The site on this SpoVT-AbrB domain-containing protein from Thermoprotei posed a problem of mixed chemistry. Its strands and loops set lysines and arginines beside small hydrophobic patches, so a minibinder had to cover nonpolar surface while accommodating charges that are costly to take out of water. All structures, and the effect of every mutation, were predicted by computer rather than measured.

Target sequence: MSQPQSEGGKETPEQQKVDVSKLASIIPPASELRKKEKKLSEKRIRIRFDQSLNEPVARIPSALASMLDIKSDDTVEIVVAGRKKFLFKAVVFESTDENTVYIYPKEVEKNGVADNSIATLRKSQAKSGR

Starting binder, 63 residues: QLRRLPPPDPNLSAEERDEWFEEMDRVIAEELGRVEEFQEAAINADGTLADYYDVYEEFLRAA

Structure prediction before any mutation:
Amino acid sequence: MSQPQSEGGKETPEQQKVDVSKLASIIPPASELRKKEKKLSEKRIRIRFDQSLNEPVARIPSALASMLDIKSDDTVEIVVAGRKKFLFKAVVFESTDENTVYIYPKEVEKNGVADNSIATLRKSQAKSGR
Amino acid sequence: QLRRLPPPDPNLSAEERDEWFEEMDRVIAEELGRVEEFQEAAINADGTLADYYDVYEEFLRAA
């Protein structure tokens, strides 16, 4: 339950006979969810095109890779809203910007994706064969 | 006229999450026009659906 804002947009009766904090006390705060060392299945990240790459590789900061349990040579998916899913081989590297992934641009550019776009990164379950 | 996404079900499939993110991005880009600010907040978020929803709601509230 997202913290429902009080009562979904009707006039805000602070005095609806029910303490507004009562709704909030039922749902644990997001910080408690993090205590369980949640493994993230995906994360929103910035993509940048790396023109030096000559094969479909995504260079992923080590901190980000750890968060998503991605290791070098894993297949990853990058999903851009309104476009399609792109597959890359992961290459983990050290970076000061842990929210930026550098990718092979060829297929992505053909599909109208701009450099410096936001996308979703996740580890792929599918083996692209080999 | 701002449309509000409902809070995401934490059990959405990957495809359903992709659609949810697409709609969120569309609302921010087309209705609020603060895309760069939103994108920076979103990539700094915790990575859970709940946290992305909180970022989205904050931007709706500020509009």
């Amino acid at each position: 339950m997202s913290q429902p804002q009080s009562e979904g947009g009707k006039e805000t009766p602070e005095q609806q006979k029910v303490d507004v904090s009562k709704l909030a006390s039922i749902i644990p705060p997001a910080s408690e969810l993090r205590k369980k060392e949640k493994k993230l299945s995906e994360k929103r990240i910035r993509i940048r095109f790396d023109q030096s790459l000559n094969e479909p590789v995504a260079r992923i900061p080590s901190a980000l890779a750890s968060m998503l349990d991605i290791k070098s040579d894993d297949t990853v998916e990058i999903v851009v809203a309104g476009r399609k899913k792109f597959l890359f081989k992961a290459v983990v590297f050290e970076s000061t910007d842990e929210n930026t992934v550098y990718i092979y641009p060829k297929e992505v550019e053909k599909n109208g994706v701009a450099d410096n776009s936001i996308a979703t990164l996740r580890k792929s379950q599918a083996k692209s064969g080999r | 006229q701002l449309r509000r996404l409902p809070p995401p079900d934490p059990n959405l499939s990957a495809e359903e999450r992709d659609e949810w993110f697409e709609e969120m991005d569309r609302v921010i880009a087309e209705e609020l026009g603060r895309v760069e600010e939103f994108q920076e907040a979103a990539i700094n978020a915790d990575g859970t659906l709940a946290d992305y929803y909180d970022v989205y709601e904050e931007f709706l509230r500020a509009a």

Residues below belong to the binder unless marked as the target's. At the start, helix 1 formed salt bridges from R17, D18 and D25 to target E42, R122 and R44, respectively, and F21 lay against target R44. Helix 2 rested Q39 and I43 on target I118, while Y52 in helix 3 also met target R44. Each design was made from the incumbent, the best sequence so far, and compared with it.

R4L+A42M ranked far worse than the start. Loop residue R4 had made no lasting contact, and A42 in helix 2 had only grazed target R44. The variant could not be placed reliably on the target. Methionine may have been too large for its space, but neither mutation was tested alone.

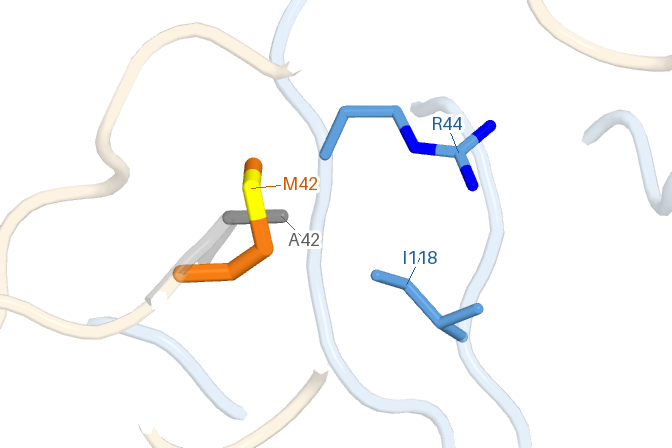
A42M on the earlier design's pose, with the old side chain gray, the new one orange, and target R44 and I118 blue. Dashes in these pictures mark polar contacts in a single prediction; a bond that most other predictions lack is treated as absent in the text.

E22D+D46W was predicted to improve binding and became the incumbent. In helix 1, E22 had leaned on target A81, whereas the shorter D22 hydrogen-bonded to the backbone of target G82. In the loop after helix 2, D46 had hardly reached target L40. W46 covered target K35, L40 and M67, and its backbone bonded to target K43. The binder shifted, gaining salt bridges from E15 to target K85 and from E19 to target R83, plus a main-chain hydrogen bond between G47 and target R44. Hydrogen bonds from A45 and Y52 were lost. The gain could not be assigned to either mutation.

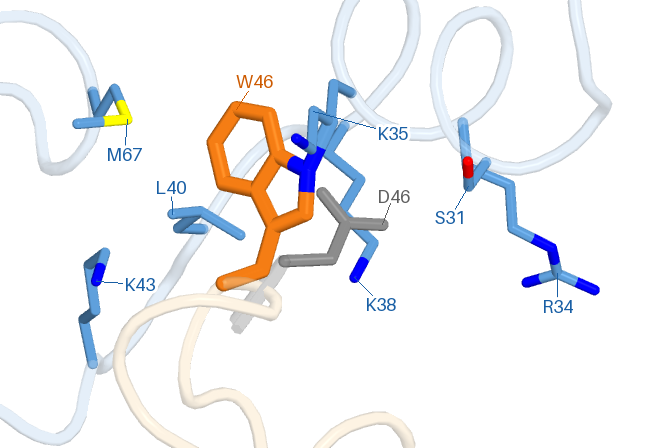
D46W among target residues including K35, L40, K43 and M67.

With E19V the modelled interaction got stronger, and the mutation was carried forward. This helix 1 position gave up its salt bridge to target R83 but still lay against that side chain. Valine may have suited the arginine's hydrocarbon stem at a lower desolvation cost than glutamate.

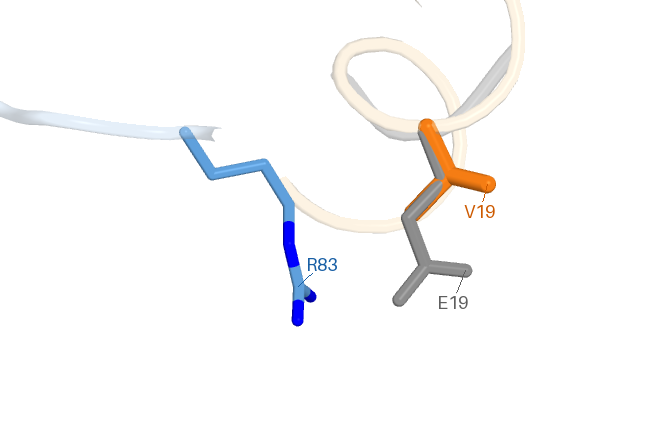
E19V beside target R83.

D18Y+A45Q was predicted to impair binding severely. D18 had touched target V79 and R83 and paired with target R122, while A45 in helix 2 had only brushed target K43. No dependable pose emerged. Replacing a small anion with a bulky ring was a plausible cause, even though it removed a like charge near target E42.

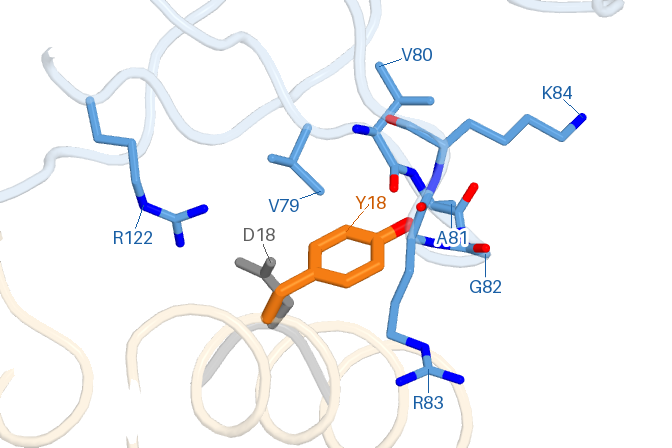
D18Y on the earlier design's pose, near target V79, R83 and R122.

D22N+G47E ranked much worse than the incumbent. D22 had contacted target A81 and the backbone of target G82, and loop residue G47 had sat lightly against target residues 42 to 44. The variant's placement was uncertain. Losing a charge in basic surroundings, or adding a side chain so near the target's backbone, could each have contributed.

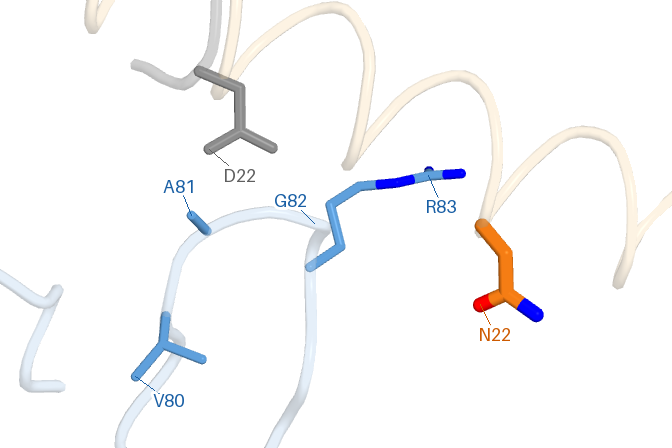
D22N on the earlier design's pose, with target V80, A81, G82 and R83.

W46Q+G47Q was predicted to destabilize the complex greatly. In the incumbent, W46 lay on target R34, L40 and M67, but the variant had no trustworthy pose to compare. As in the previous design, G47 had been replaced, which suggested without proving that the loop depended on glycine there.

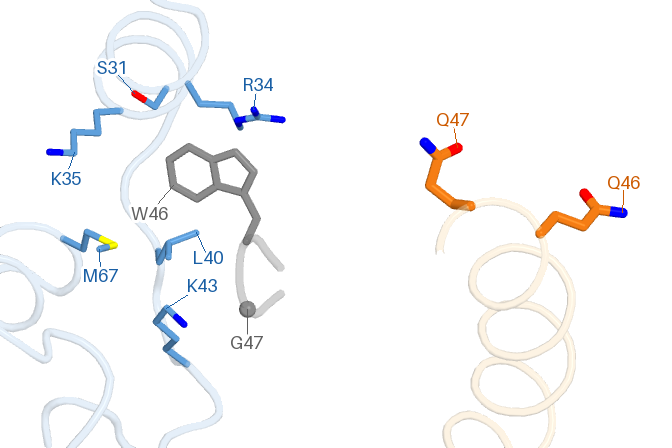
W46Q+G47Q on the earlier design's pose, near target R34, L40, K43 and M67.

I43F weakened the modelled interaction. In helix 2, isoleucine had nestled against target R44 and I118 and made a backbone hydrogen bond to target K43. Phenylalanine kept the packing and also reached target I45, R46 and N99, but the hydrogen bond disappeared. Broader contact apparently did not make up for a poorer fit of the main chain.

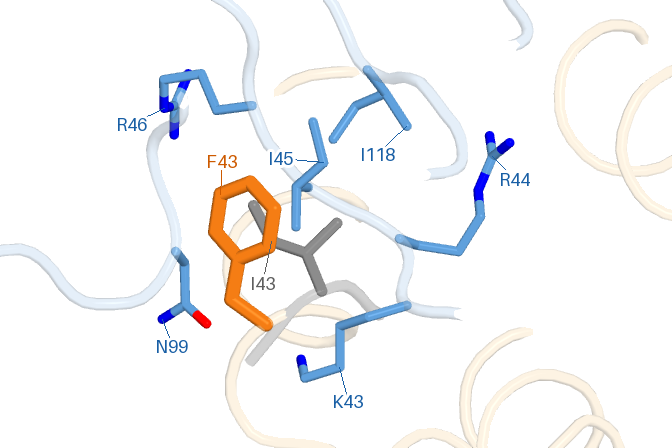
I43F with target K43, R44, I45, R46, N99 and I118.

D18Y+D25Y fell far below the incumbent in rank. It removed the helix 1 carboxylates that had paired with target R122 and R44, and no clear binding mode was found. Both designs containing D18Y had fared badly, though each carried another mutation.

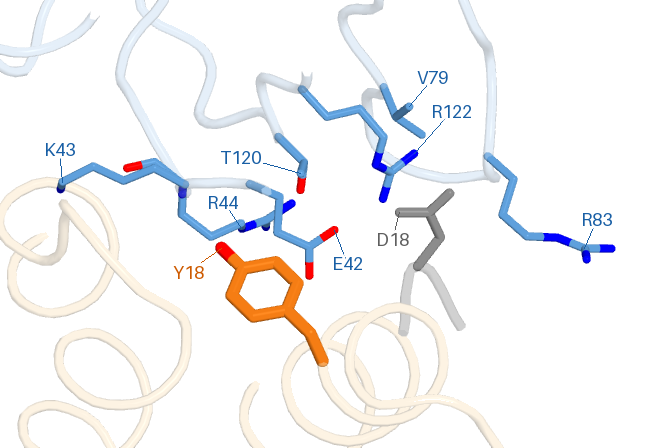
D18Y on the earlier design's pose, with target residues including R44, V79, R83 and R122.

D22G alone was predicted to impair binding sharply. Glycine kept neither the contact with target A81 nor the hydrogen bond to target G82. The binder moved, and V19 came away from target R83. The aspartate therefore seemed to anchor helix 1, although glycine's low helix propensity may have added to the loss.

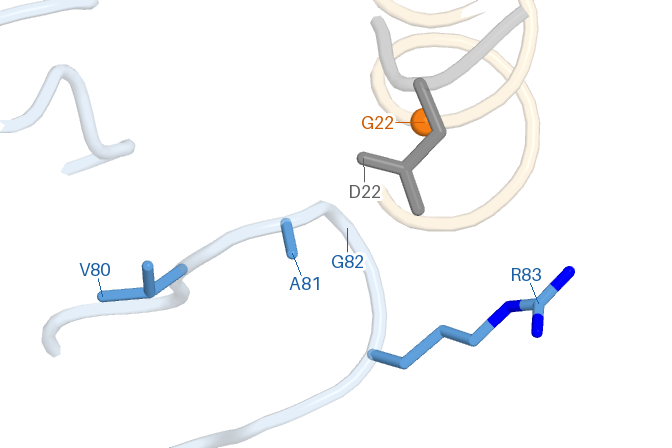
D22G beside target V80, A81, G82 and R83.

E15D+W46G ranked better and took over as incumbent. In helix 1, E15 had by then only skimmed target R83, whereas D15 formed a salt bridge with target K85. G46 surrendered the tryptophan's contacts with target R34, L40 and M67, and hydrogen-bonded through its backbone to target K43. The large ring was thus dispensable, at least alongside D15, though the separate effects were unknown.

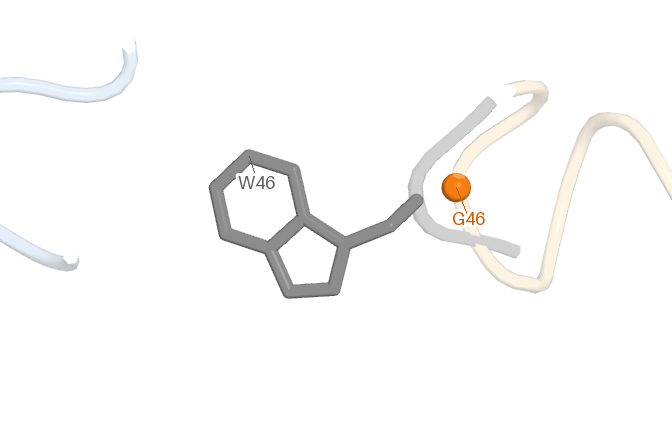
W46G, with the old binder superimposed on the new pose.

For A14Q+D18W, both in helix 1, the modelled interaction got much weaker. Q14 hydrogen-bonded to target R122, which alanine had scarcely reached. W18 lay across target V79, T120 and R122 but could not keep the aspartate's salt bridge. The binder shifted and D15 parted from target K85. New salt bridges from D22 to target R44 and from D51 to target R34 evidently did not compensate.

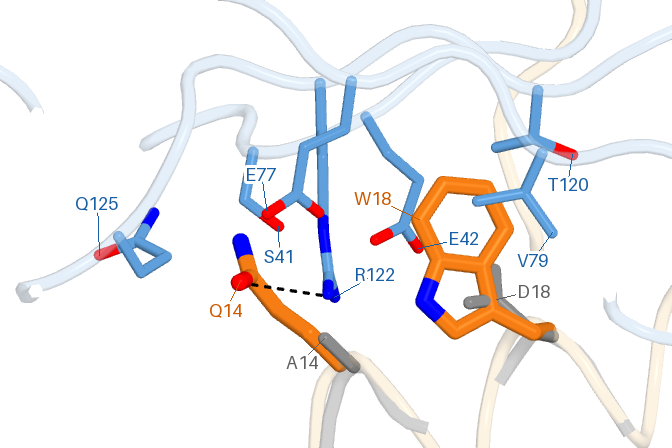
A14Q+D18W near target V79, T120 and R122, with the old binder on the new pose.

R17Y+F21T was predicted to destabilize the complex markedly. Y17 lost the salt bridge to target E42 while still touching it, and reached target T120 and the backbone of target R44. T21 stayed against target R44 and added a hydrogen bond. Helix 1 settled differently, separating D15 from target K85 and D18 from target V79 and R83. The original pair may have held the helix in register.

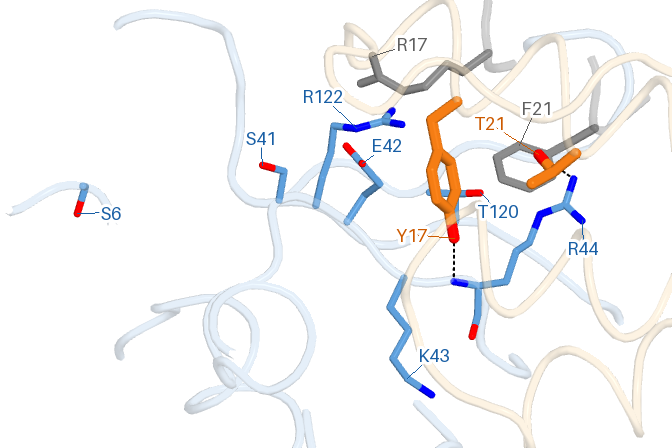
R17Y+F21T with target residues including E42, R44 and T120.

D25L+I43K ranked far worse. The salt bridge from D25 to target R44 vanished, as did the packing of I43 on target R44 and I118, and neither new residue found a stable partner. In the altered pose, D18 left target V79 and G46 lost its hydrogen bond. Removing an acid and adding a base probably both ran against this cationic surface.

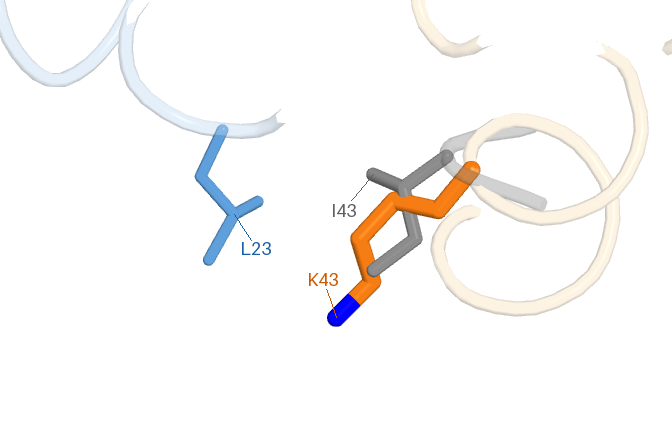
I43K and target L23, with the old binder on the new pose.

R17E+F21D brought a large predicted loss of binding, and the variant could not be positioned with confidence. In the incumbent's geometry, E17 would have faced the like charge of target E42, and D21 would have offered target R44 no aromatic surface. Extra negative charge was apparently not enough in itself, even at a basic site.

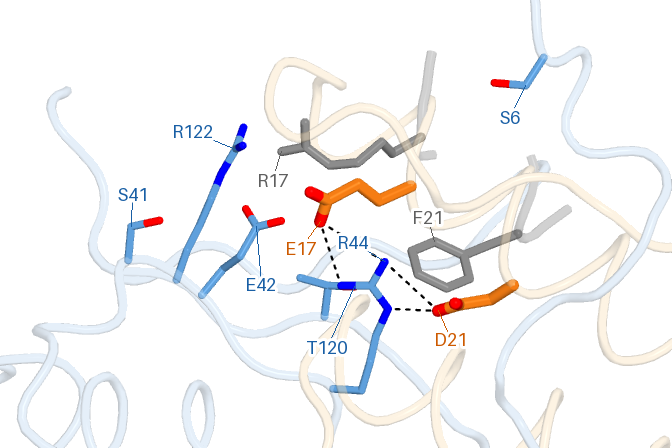
R17E+F21D with target residues including E42, R44 and R122.

I43W+N44S made the modelled interaction far weaker. W43 spread over target I45, R46, N99 and I118 but left target R44. Next to it in helix 2, S44 lost the asparagine's marginal contact with target N99. The bond from G46 to target K43 also broke. As with I43F, an aromatic ring here coincided with a lost backbone hydrogen bond, suggesting limited room.

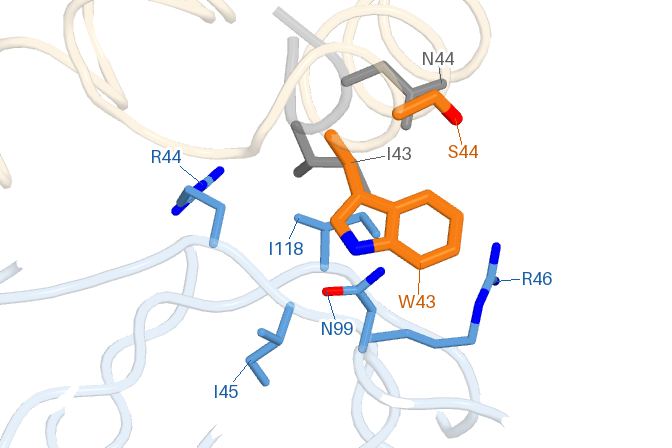
I43W+N44S with target R44, I45, R46, N99 and I118.

D22L+G47K ranked worse. L22 rested on target A81 but had no polar side chain to bond to target G82. K47 reached target L40 and M67, while the glycine's main-chain bond to target R44 was lost. As the binder moved, D18 and V19 left target R83, and T48 left target L40. The new packing seemed an incomplete substitute for hydrogen bonds to the target's backbone.

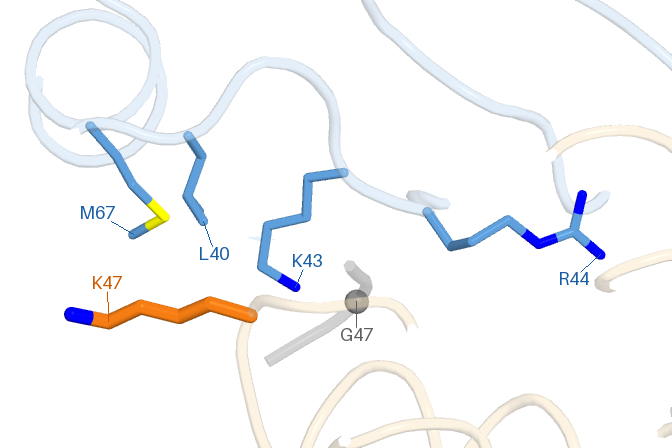
G47K with target L40, K43, R44 and M67.

P10E+G46A left the ranking essentially unchanged, and the incumbent stayed. Loop position 10 had no persistent contact before or after. A46 preserved the backbone hydrogen bond to target K43, and A14 gained contact with target R122. Position 46 thus appeared to tolerate a methyl group.

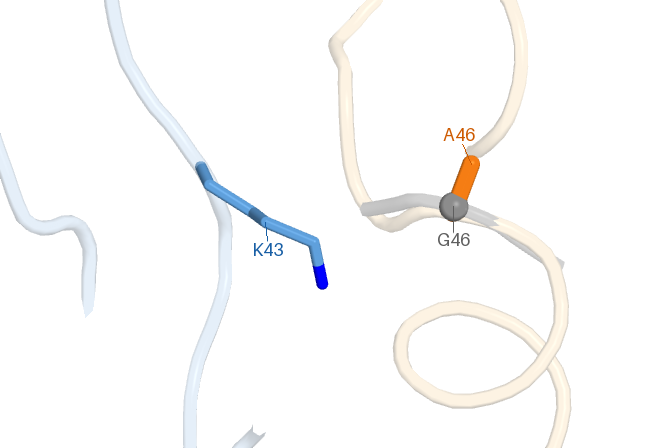
G46A beside target K43.

D18N+D22E was predicted to impair binding heavily. N18 stayed on target V79 and hydrogen-bonded to target T120, but lost target R83 and the salt bridge to target R122. The longer E22 bonded to the backbone of target R83 as well as G82. The pose changed, with D15 now pairing with target R122 and N11 bonding to target K36. Charge at 18, length at 22, or both seemed to matter more than added hydrogen bonds.

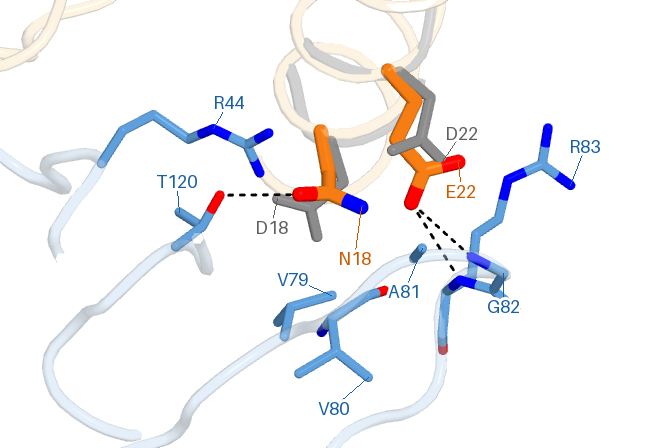
D18N+D22E near target V79, G82, R83 and T120, with the old binder on the new pose.

The best design overall was the incumbent produced by E15D+W46G. It differed from the start by E15D+E19V+E22D+D46G, ranked far better, and had a confidently predicted interface.

Final sequence: QLRRLPPPDPNLSADERDVWFDEMDRVIAEELGRVEEFQEAAINAGGTLADYYDVYEEFLRAA

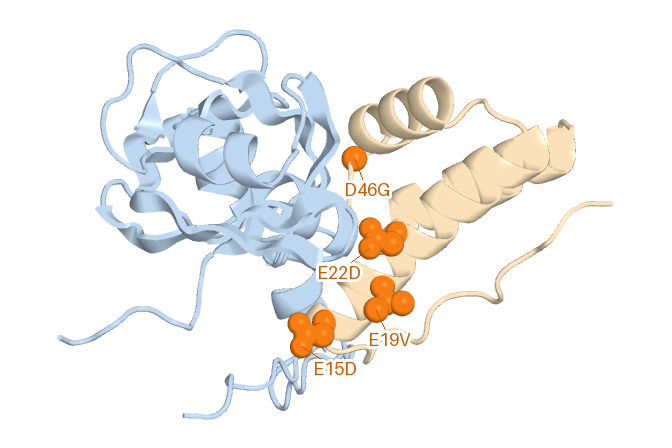
The final complex, with the target pale blue, the binder pale orange, and side chains that differ from the start as orange spheres.

Taken together, the predictions favored precisely placed aspartates along helix 1: D15 facing target K85, D18 facing target R122, D25 facing target R44, and D22 on the backbone of target G82. Only D22 was tested by a single mutation, so support for the others came from paired changes and contacts. Among these acids, the preferred design kept a cation at 17 for target E42 and an aromatic ring at 21 for target R44. At 19, valine suited target R83 better than glutamate did.

Beyond helix 1, the predictions favored a medium-sized aliphatic residue at 43, against target R44 and I118, followed by a loop whose backbone could bond to target K43 and R44. That meant glycine or alanine at 46 and probably glycine at 47. Q39, E40, T48 and Y52 completed the interface at target I118, R46, L40 and R44, respectively. Designs ranked lower when they carried aromatic rings or lysine at 43, neutral residues at 18, 22 or 25, or long side chains at 47, even where those residues made new contacts.